The target was the ArnR1-like winged helix-turn-helix domain-containing protein from unclassified Lentisphaerota.

Target sequence: MVRGRDKSSSEWPPLPTRPTDAGGGGGAISAERLFQEQVAQLNETHFLVLLWAAQGEDRRIRYNITNVFDDLKSAGVTRTKQTAVAAVDALHVLRFVTVREEGNRKNIYITRYGAKALEALVVGGAFTSRRSAFVEGQ

Starting nanobody, numbered sequentially along the chain: QVQLQESGGGLVEAGGSLRLSCLGSGLTPSVSFIGWFRQAPGKEREFVASISWTGEYTNYADSVKGRFTISRDNAKNTVYLQMSSLKPEDTAVYYCAGRRIGLRDVWGQGTQVTVSS

Structure prediction before any mutation:
């Protein structure tokens, strides 16, 4: 247990598990239901890509697919570039990131939908953050 | 770099209302929540209210539920705390804080709220 009941836990309350204005509407096919199901399919790799893309924007650094792979490997999440590429492609198809060719690089940018997905994943609490060696080293 | 600045504090009579503002710069989805905390002299800082980056998730301390409302205006990069039905026990320095995913919190410098009888 990294934090237990330490100072960081006592300052912020437990994260809410549902949106404040979440109404009824269960069962029916809706855009909100589809979004929730898409987010439920995301794994730790997807979470980290979204997080690190957002952190790259905080620092105004460009974050490309090679950086994603290097960071995932450094964090012990994957050994293969194919896993990193597949995660980015899935997020791109879902419109949670965009991939832009800028010079010789394919840079990754979080979208508004990706930001909403990242928030839902943080609130859901299934994954813990890991450092991006690339973003932190810039 | 994420920076937060509070404003709107002051002296107000019990039962009155006040709106605090937290102006942020560098706010991105990696700042998962913006919150208000308060600290009265000689007491530990305590949580008041928080709002998520999208605004979809809010939380309040029990002592302020029904009296305080947190909101945000993304066009102005500002988070508000509307305080109503103020009591002398609400007297404190109010701090705006940003919870960053995997990083240390960011804190503003605080704004004094004094509620007189």
């Amino acid at each position: 247990m990294v934090r237990g009941r330490d100072k960081s836990s006592s300052e912020w309350p437990p994260l809410p598990t549902r949106p404040t204005d979440a109404g009824g509407g269960g069962g029916a096919i809706s855009a909100e239901r589809l979004f929730q199901e898409q987010v439920a399919q995301l794994n730790e790799t997807h979470f980290l890509v979204l997080l690190w893309a957002a952190q790259g924007e905080d620092r105004r650094i460009r974050y490309n697919i090679t950086n994603v792979f290097d960071d995932l490997k450094s964090a012990g999440v994957t050994r293969t570039k194919q896993t990193a590429v597949a995660a980015v492609d899935a997020l791109h198809v879902l419109r949670f990131v965009t991939v832009r060719e800028e010079g010789n690089r394919k840079n990754i940018y979080i979208t508004r939908y990706g930001a909403k997905a990242l928030e839902a994943l943080v609130v859901g609490g299934a994954f813990t953050s890991r450092r991006s060696a690339f973003v932190e080293g810039q | 770099q994420v920076q937060l600045q509070e404003s709107g504090g002051g002296l107000v009579e019990a039962g009155g209302s006040l709106r605090l503002s937290c102006l942020g710069s560098g706010l991105t989805p990696s700042v998962s929540f913006i919150g208000w905390f308060r600290q009265a002299p000689g007491k530990e800082r305590e949580f008041v209210a928080s709002i998520s980056w999208t605004g979809e998730y809010t939380n309040y301390a029990d002592s302020v539920k029904g009296r305080f409302t947190i909101s945000r205006d993304n066009a102005k990069n500002t988070v508000y705390l509307q305080m109503s039905s103020l009591k002398p026990e609400d007297t404190a320095v109010y701090y705006c804080a940003g919870r960053r995913i995997g990083l240390r919190d960011v804190w503003g410098q605080g704004t004094q709220v004094t509620v007189s009888s």

All structures and outcomes described here came from computation, and none was checked by experiment.

When S30D and R99G were applied to the starting binder, the first parent, predicted binding weakened greatly. S30 in CDR1 had hydrogen-bonded to the target's D58, and R99 in CDR3 had rested against the target's W12. The mutant could not be placed reliably. Aspartate may have repelled D58, and glycine left no side chain to cover W12, but the effects could not be separated.

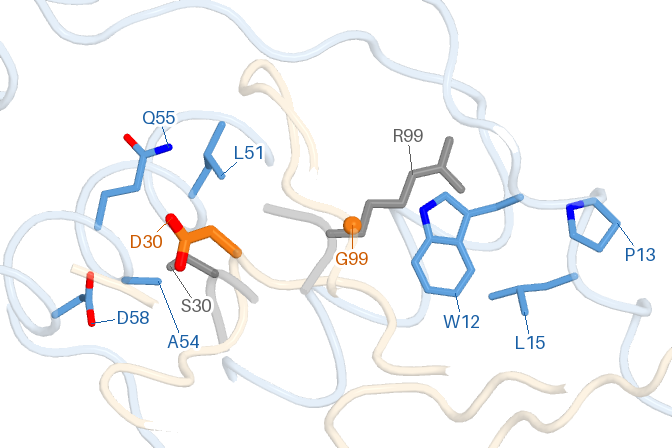
S30D and R99G near target W12, A54, Q55 and D58, with old side chains gray, new ones orange and target residues blue. The close-ups each come from a single predicted structure, whose polar contacts are dashed; some don't hold up in repeat predictions, and the text doesn't count them.

Introduced into the parent, R99E and L103T gave about the same predicted affinity and were not kept. E99 still lay against the target's W12 and added a salt bridge to its R5, while CDR3 position 103 went from marginal contact to nothing steady. A positive charge at 99 therefore seemed dispensable.

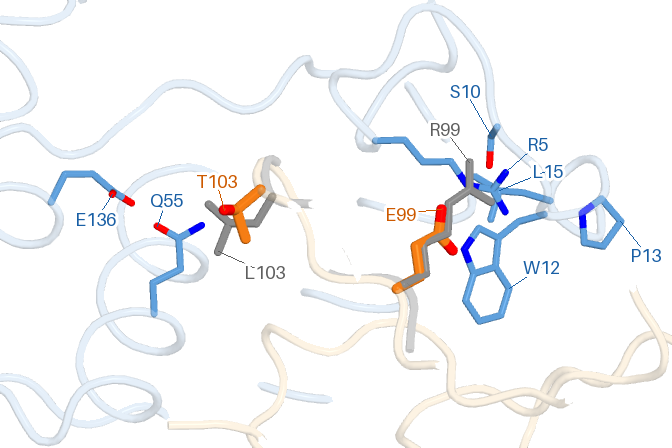
R99E and L103T with target R5, W12, Q55 and E136.

Following S50D and T54R in CDR2, the binder was expected to bind far less tightly, and no dependable complex emerged. S50 had sat against the target's W12. T54 had touched the target's K116 and hydrogen-bonded to its E119 through both backbone and side chain. Burying a carboxylate beside tryptophan could have been costly, as could replacing that compact hydroxyl group with a long arginine.

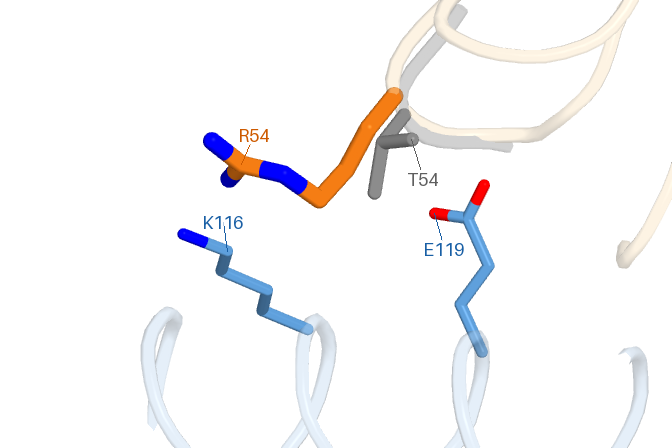
T54R beside target K116 and E119.

Judged against the parent, S30T and E56R conferred improved predicted binding, and this design became the parent. T30 kept the hydrogen bond to the target's D58 and now also packed against it. In CDR2, R56 traded a salt bridge with target K116 for one with E32, added contact with P19 and kept the backbone bond to T20. It had a like charge nearby in K116, much as E56 had in E119. The binder's R100 also gained a salt bridge to D58. Either mutation could have supplied the benefit.

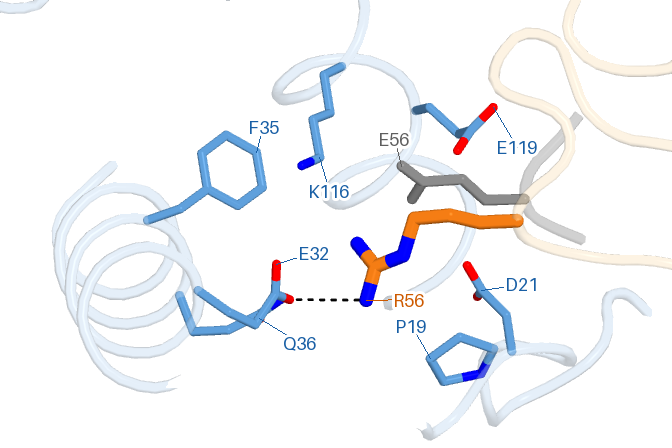
E56R among target P19, E32, K116 and E119.

With Y57S and R100Y, the modelled interaction was severely undermined, leaving no trustworthy binding position. Y57 in CDR2 had spread across the target's P16, R18, P19, E119 and V123, a surface that serine was presumably too small to cover. Tyrosine at 100 also could not form the salt bridge to target D58.

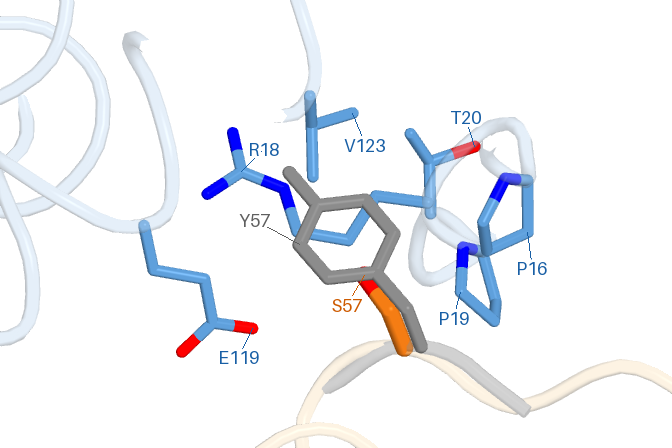
Y57S with target P16, R18, P19, E119 and V123.

Edited by F33R alone, the binder was predicted to bind much less strongly and could not be positioned with confidence. F33 in CDR1 had nestled among the target's W12, L15, P16 and V123. This nonpolar patch suited a phenyl ring and probably offered nothing to offset the cost of burying a charge.

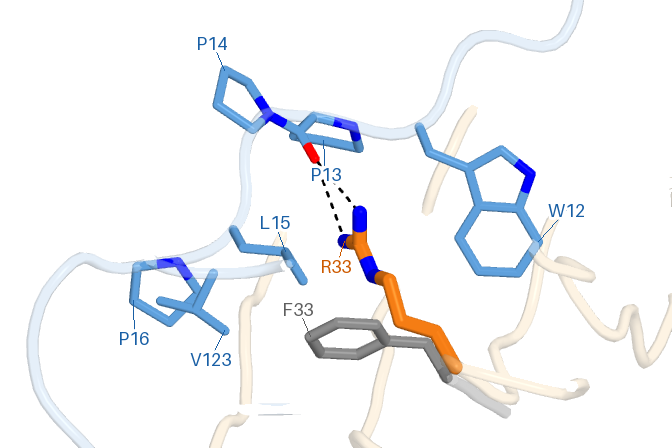
F33R among target W12, L15, P16 and V123.

When L103Y was applied, predicted binding strengthened, and the mutation was carried forward. Leucine had only grazed the target's Q55, D58 and E136. Tyrosine lay against R131 and E136 and hydrogen-bonded to E136, its ring and hydroxyl apparently suiting this charged surface. The binder's G102 gained a backbone hydrogen bond to R131, and its D105 packed against target W12. The salt bridge from R100 to target D58 disappeared, so it was evidently not essential.

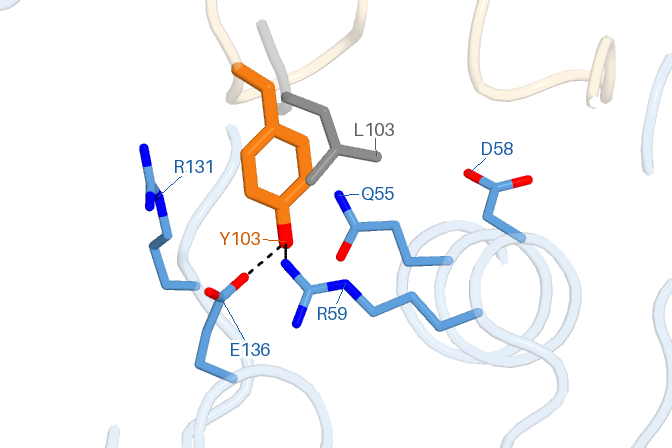
L103Y near target D58, R59, R131 and E136.

Introduced next, R99K gave an improved computed affinity and joined the parent. Lysine rested on the target's W12 just as arginine had, so the contacts did not explain the gain.

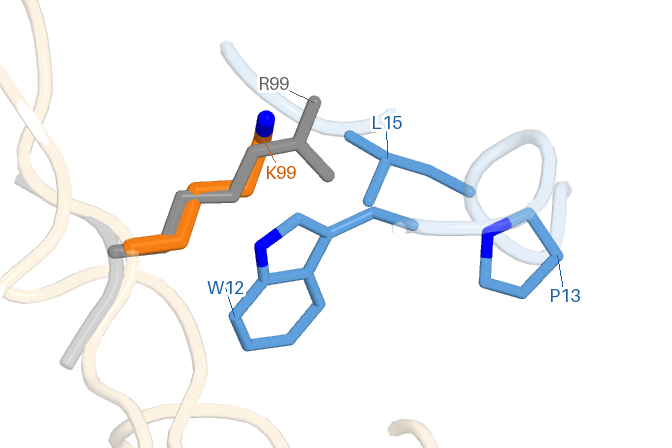
R99K beside target W12, P13 and L15.

Following S50L and S52T in CDR2, the binder was predicted to hold the target far less tightly. T52 preserved serine's hydrogen bond to the target's E119, and L50 reached beyond W12 to P13 and L15. However, the binder's F33 lost target P16 and V123, and G102 lost its bond to R131. The added bulk may have displaced better contacts, though neither mutation was tried alone.

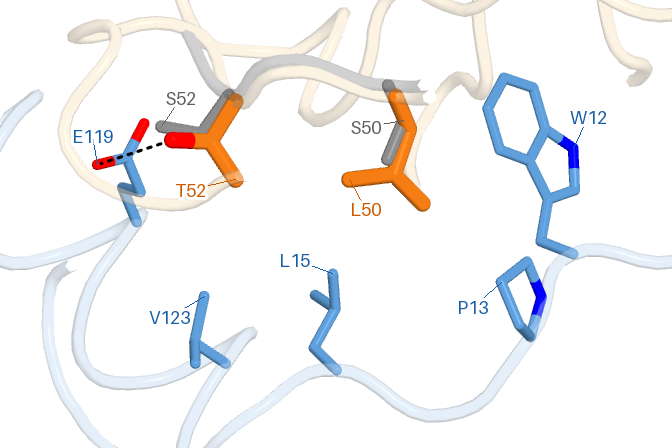
S50L and S52T with target W12, P13, L15 and E119.

Compared with the parent, the reversion Y103L conferred greatly diminished predicted binding. Y103 had been hydrogen-bonding to the target's R59 and E136 and lying against R131, whereas leucine touched only D58. The G102 bond to R131 went too, and the returning salt bridge from R100 to D58 did not compensate. This supported the inference that tyrosine anchored this part of CDR3.

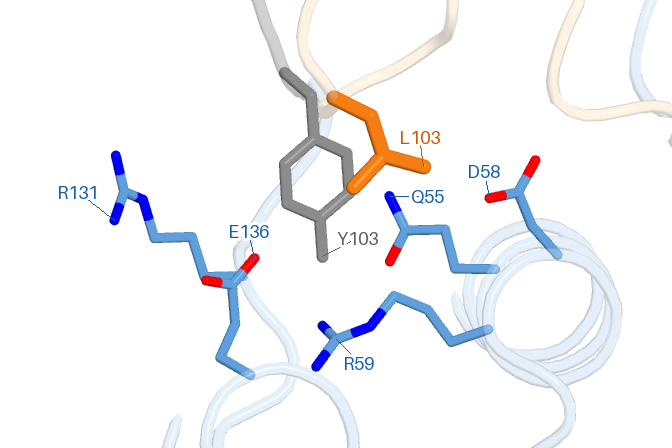
Y103L near target D58, R59, R131 and E136.

Due to P29V and W53Y, the modelled interaction was reinforced, and both entered the parent. In CDR1, V29 kept proline's contact with the target's A115 and extended to L118, a natural partner for a branched nonpolar side chain. In CDR2, Y53 made the same backbone hydrogen bond to target E119 as tryptophan had. The new contact pointed toward valine, but its contribution was not isolated.

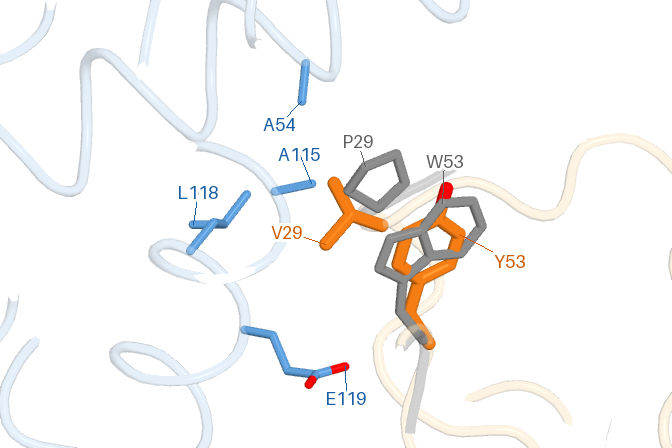
P29V and W53Y with target A115, L118 and E119.

Edited by Y57R and Y103F, the binder was expected to bind far less strongly. R57 formed a salt bridge with the target's E119 and retained P16, P19 and V123, but lost R18. F103 still touched target R131 but, lacking a hydroxyl, made no hydrogen bonds to R59 or E136. Backbone bonds from the binder's T58 to target T20 and from G102 to R131 also vanished. The new salt bridge did not make up for the combined losses.

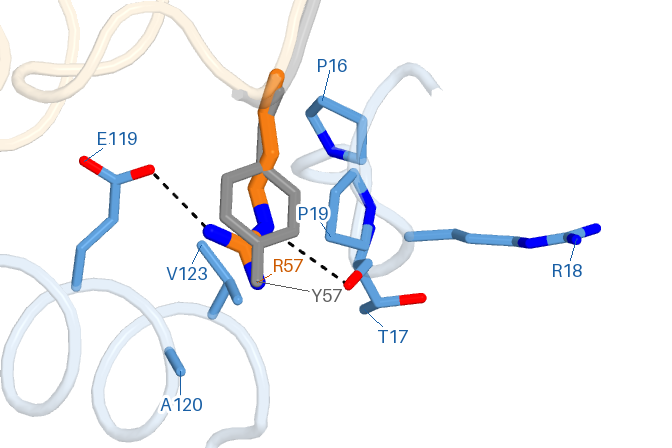
Y57R with target P16, R18, P19, E119 and V123.

When T30S was applied, predicted binding weakened sharply. Serine kept the hydrogen bond to the target's D58 but lost contact with A54 and Q55. Threonine's methyl group probably held that packing in place in this parent, although serine had reached both residues in the starting design.

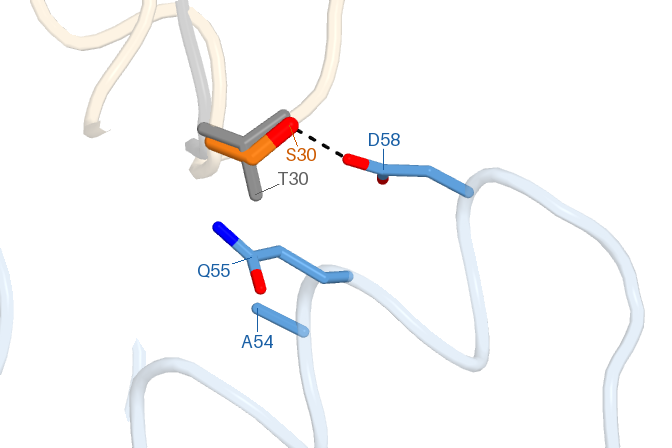
T30S beside target A54, Q55 and D58.

Introduced into CDR2, T58Y left the computed affinity essentially unchanged and was not adopted. Threonine had hydrogen-bonded to the target's T20 through backbone and side chain, while tyrosine only brushed P16 and T20. Those bonds therefore appeared to contribute little.

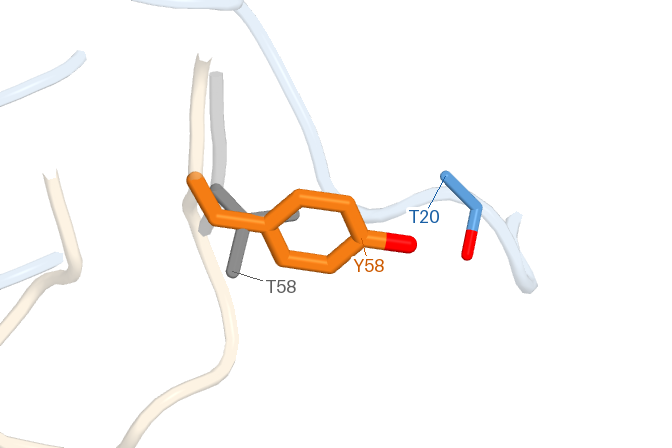
T58Y beside target T20.

Following N59R and I101W, the binder was predicted to bind much less tightly. In CDR2, the new arginine turned slight contact into packing on the target's P13 and a hydrogen bond to the backbone of P14. In CDR3, W101 kept isoleucine's contacts with target L51 and V122 and added the target's F47 and S129. Yet the binder's G102 and Y103 both lost their hold on R131. The large indole may have shifted the loop, though a cost from N59R could not be excluded.

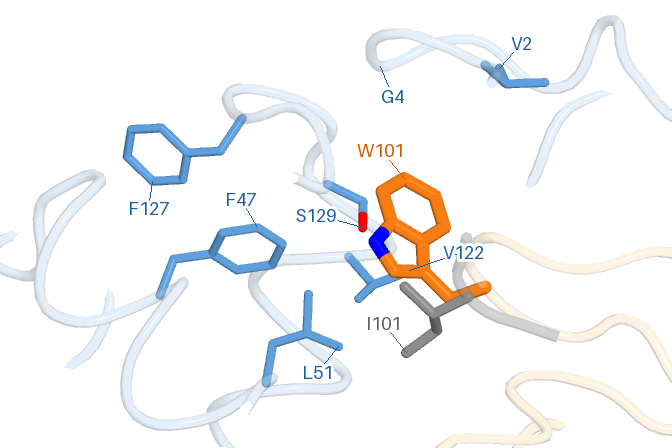
I101W among target F47, L51, V122 and S129.

Judged against the parent, T30I and F33L conferred far poorer predicted binding. I30 packed against the target's A54, Q55 and D58 but had no hydroxyl to bond with D58. L33 retained target W12 and L15 but fell short of P16 and V123. Elsewhere, the binder's I101, Y103 and W107 lost contact with target V122, R131 and E11 respectively. Both mutations gave up something locally, and together they seemed to loosen the wider interface.

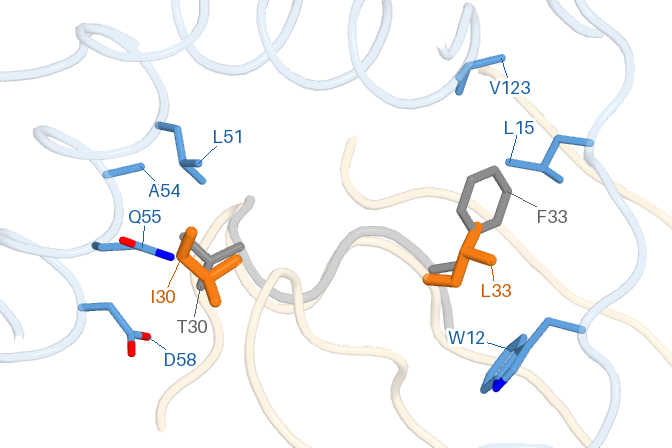
T30I and F33L with target W12, L15, A54, Q55, D58 and V123.

The best design overall carried P29V, S30T, W53Y, E56R, R99K and L103Y. Its predicted binding was far better than that of the starting nanobody, and its interface was modelled with confidence.

Final sequence: QVQLQESGGGLVEAGGSLRLSCLGSGLTVTVSFIGWFRQAPGKEREFVASISYTGRYTNYADSVKGRFTISRDNAKNTVYLQMSSLKPEDTAVYYCAGKRIGYRDVWGQGTQVTVSS

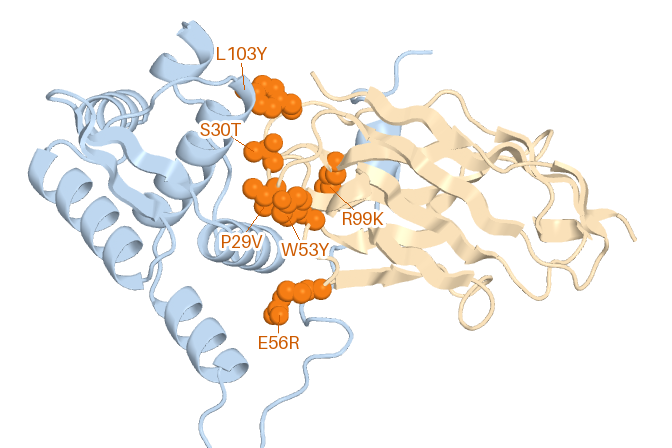
The whole final complex, with the target pale blue, the binder pale orange and side chains that differ from the start as orange spheres.

The predictions favored a binder that covered the target's loop from W12 to P19 with aromatic rings. F33 filled the patch of W12, L15, P16 and V123, and Y57 spanned the surface from P16 and P19 to E119. Around target W12, a small S50 and lysine at 99 did best, while framework F37, R45, F47 and W107 met target E11 through P13.

On the target's helices, the models favored compact hydroxyl-bearing residues: S52 and T54 at E119, and T28 and T30 at D58. Position 30 appeared to need both the hydroxyl and the methyl of threonine. Moderately sized nonpolar side chains suited the neighboring surfaces, with V29 on target A115 and L118, and I101 on L51 and V122. R56, paired with target E32, and Y53 both belonged to improved designs, though neither was tested alone. Position 103 was best served by tyrosine, which bonded to target R59 and E136 and accompanied the G102 backbone bond to R131.

The predictions argued most directly against arginine at 33, serine at 30 and leucine at 103. Paired mutations also cautioned against acids at 30 or 50, extra bulk at 50, 52, 54 or 101, and replacing Y57. New contacts were a poor bargain when they came with the loss of F33's packing or CDR3's hold on target R131.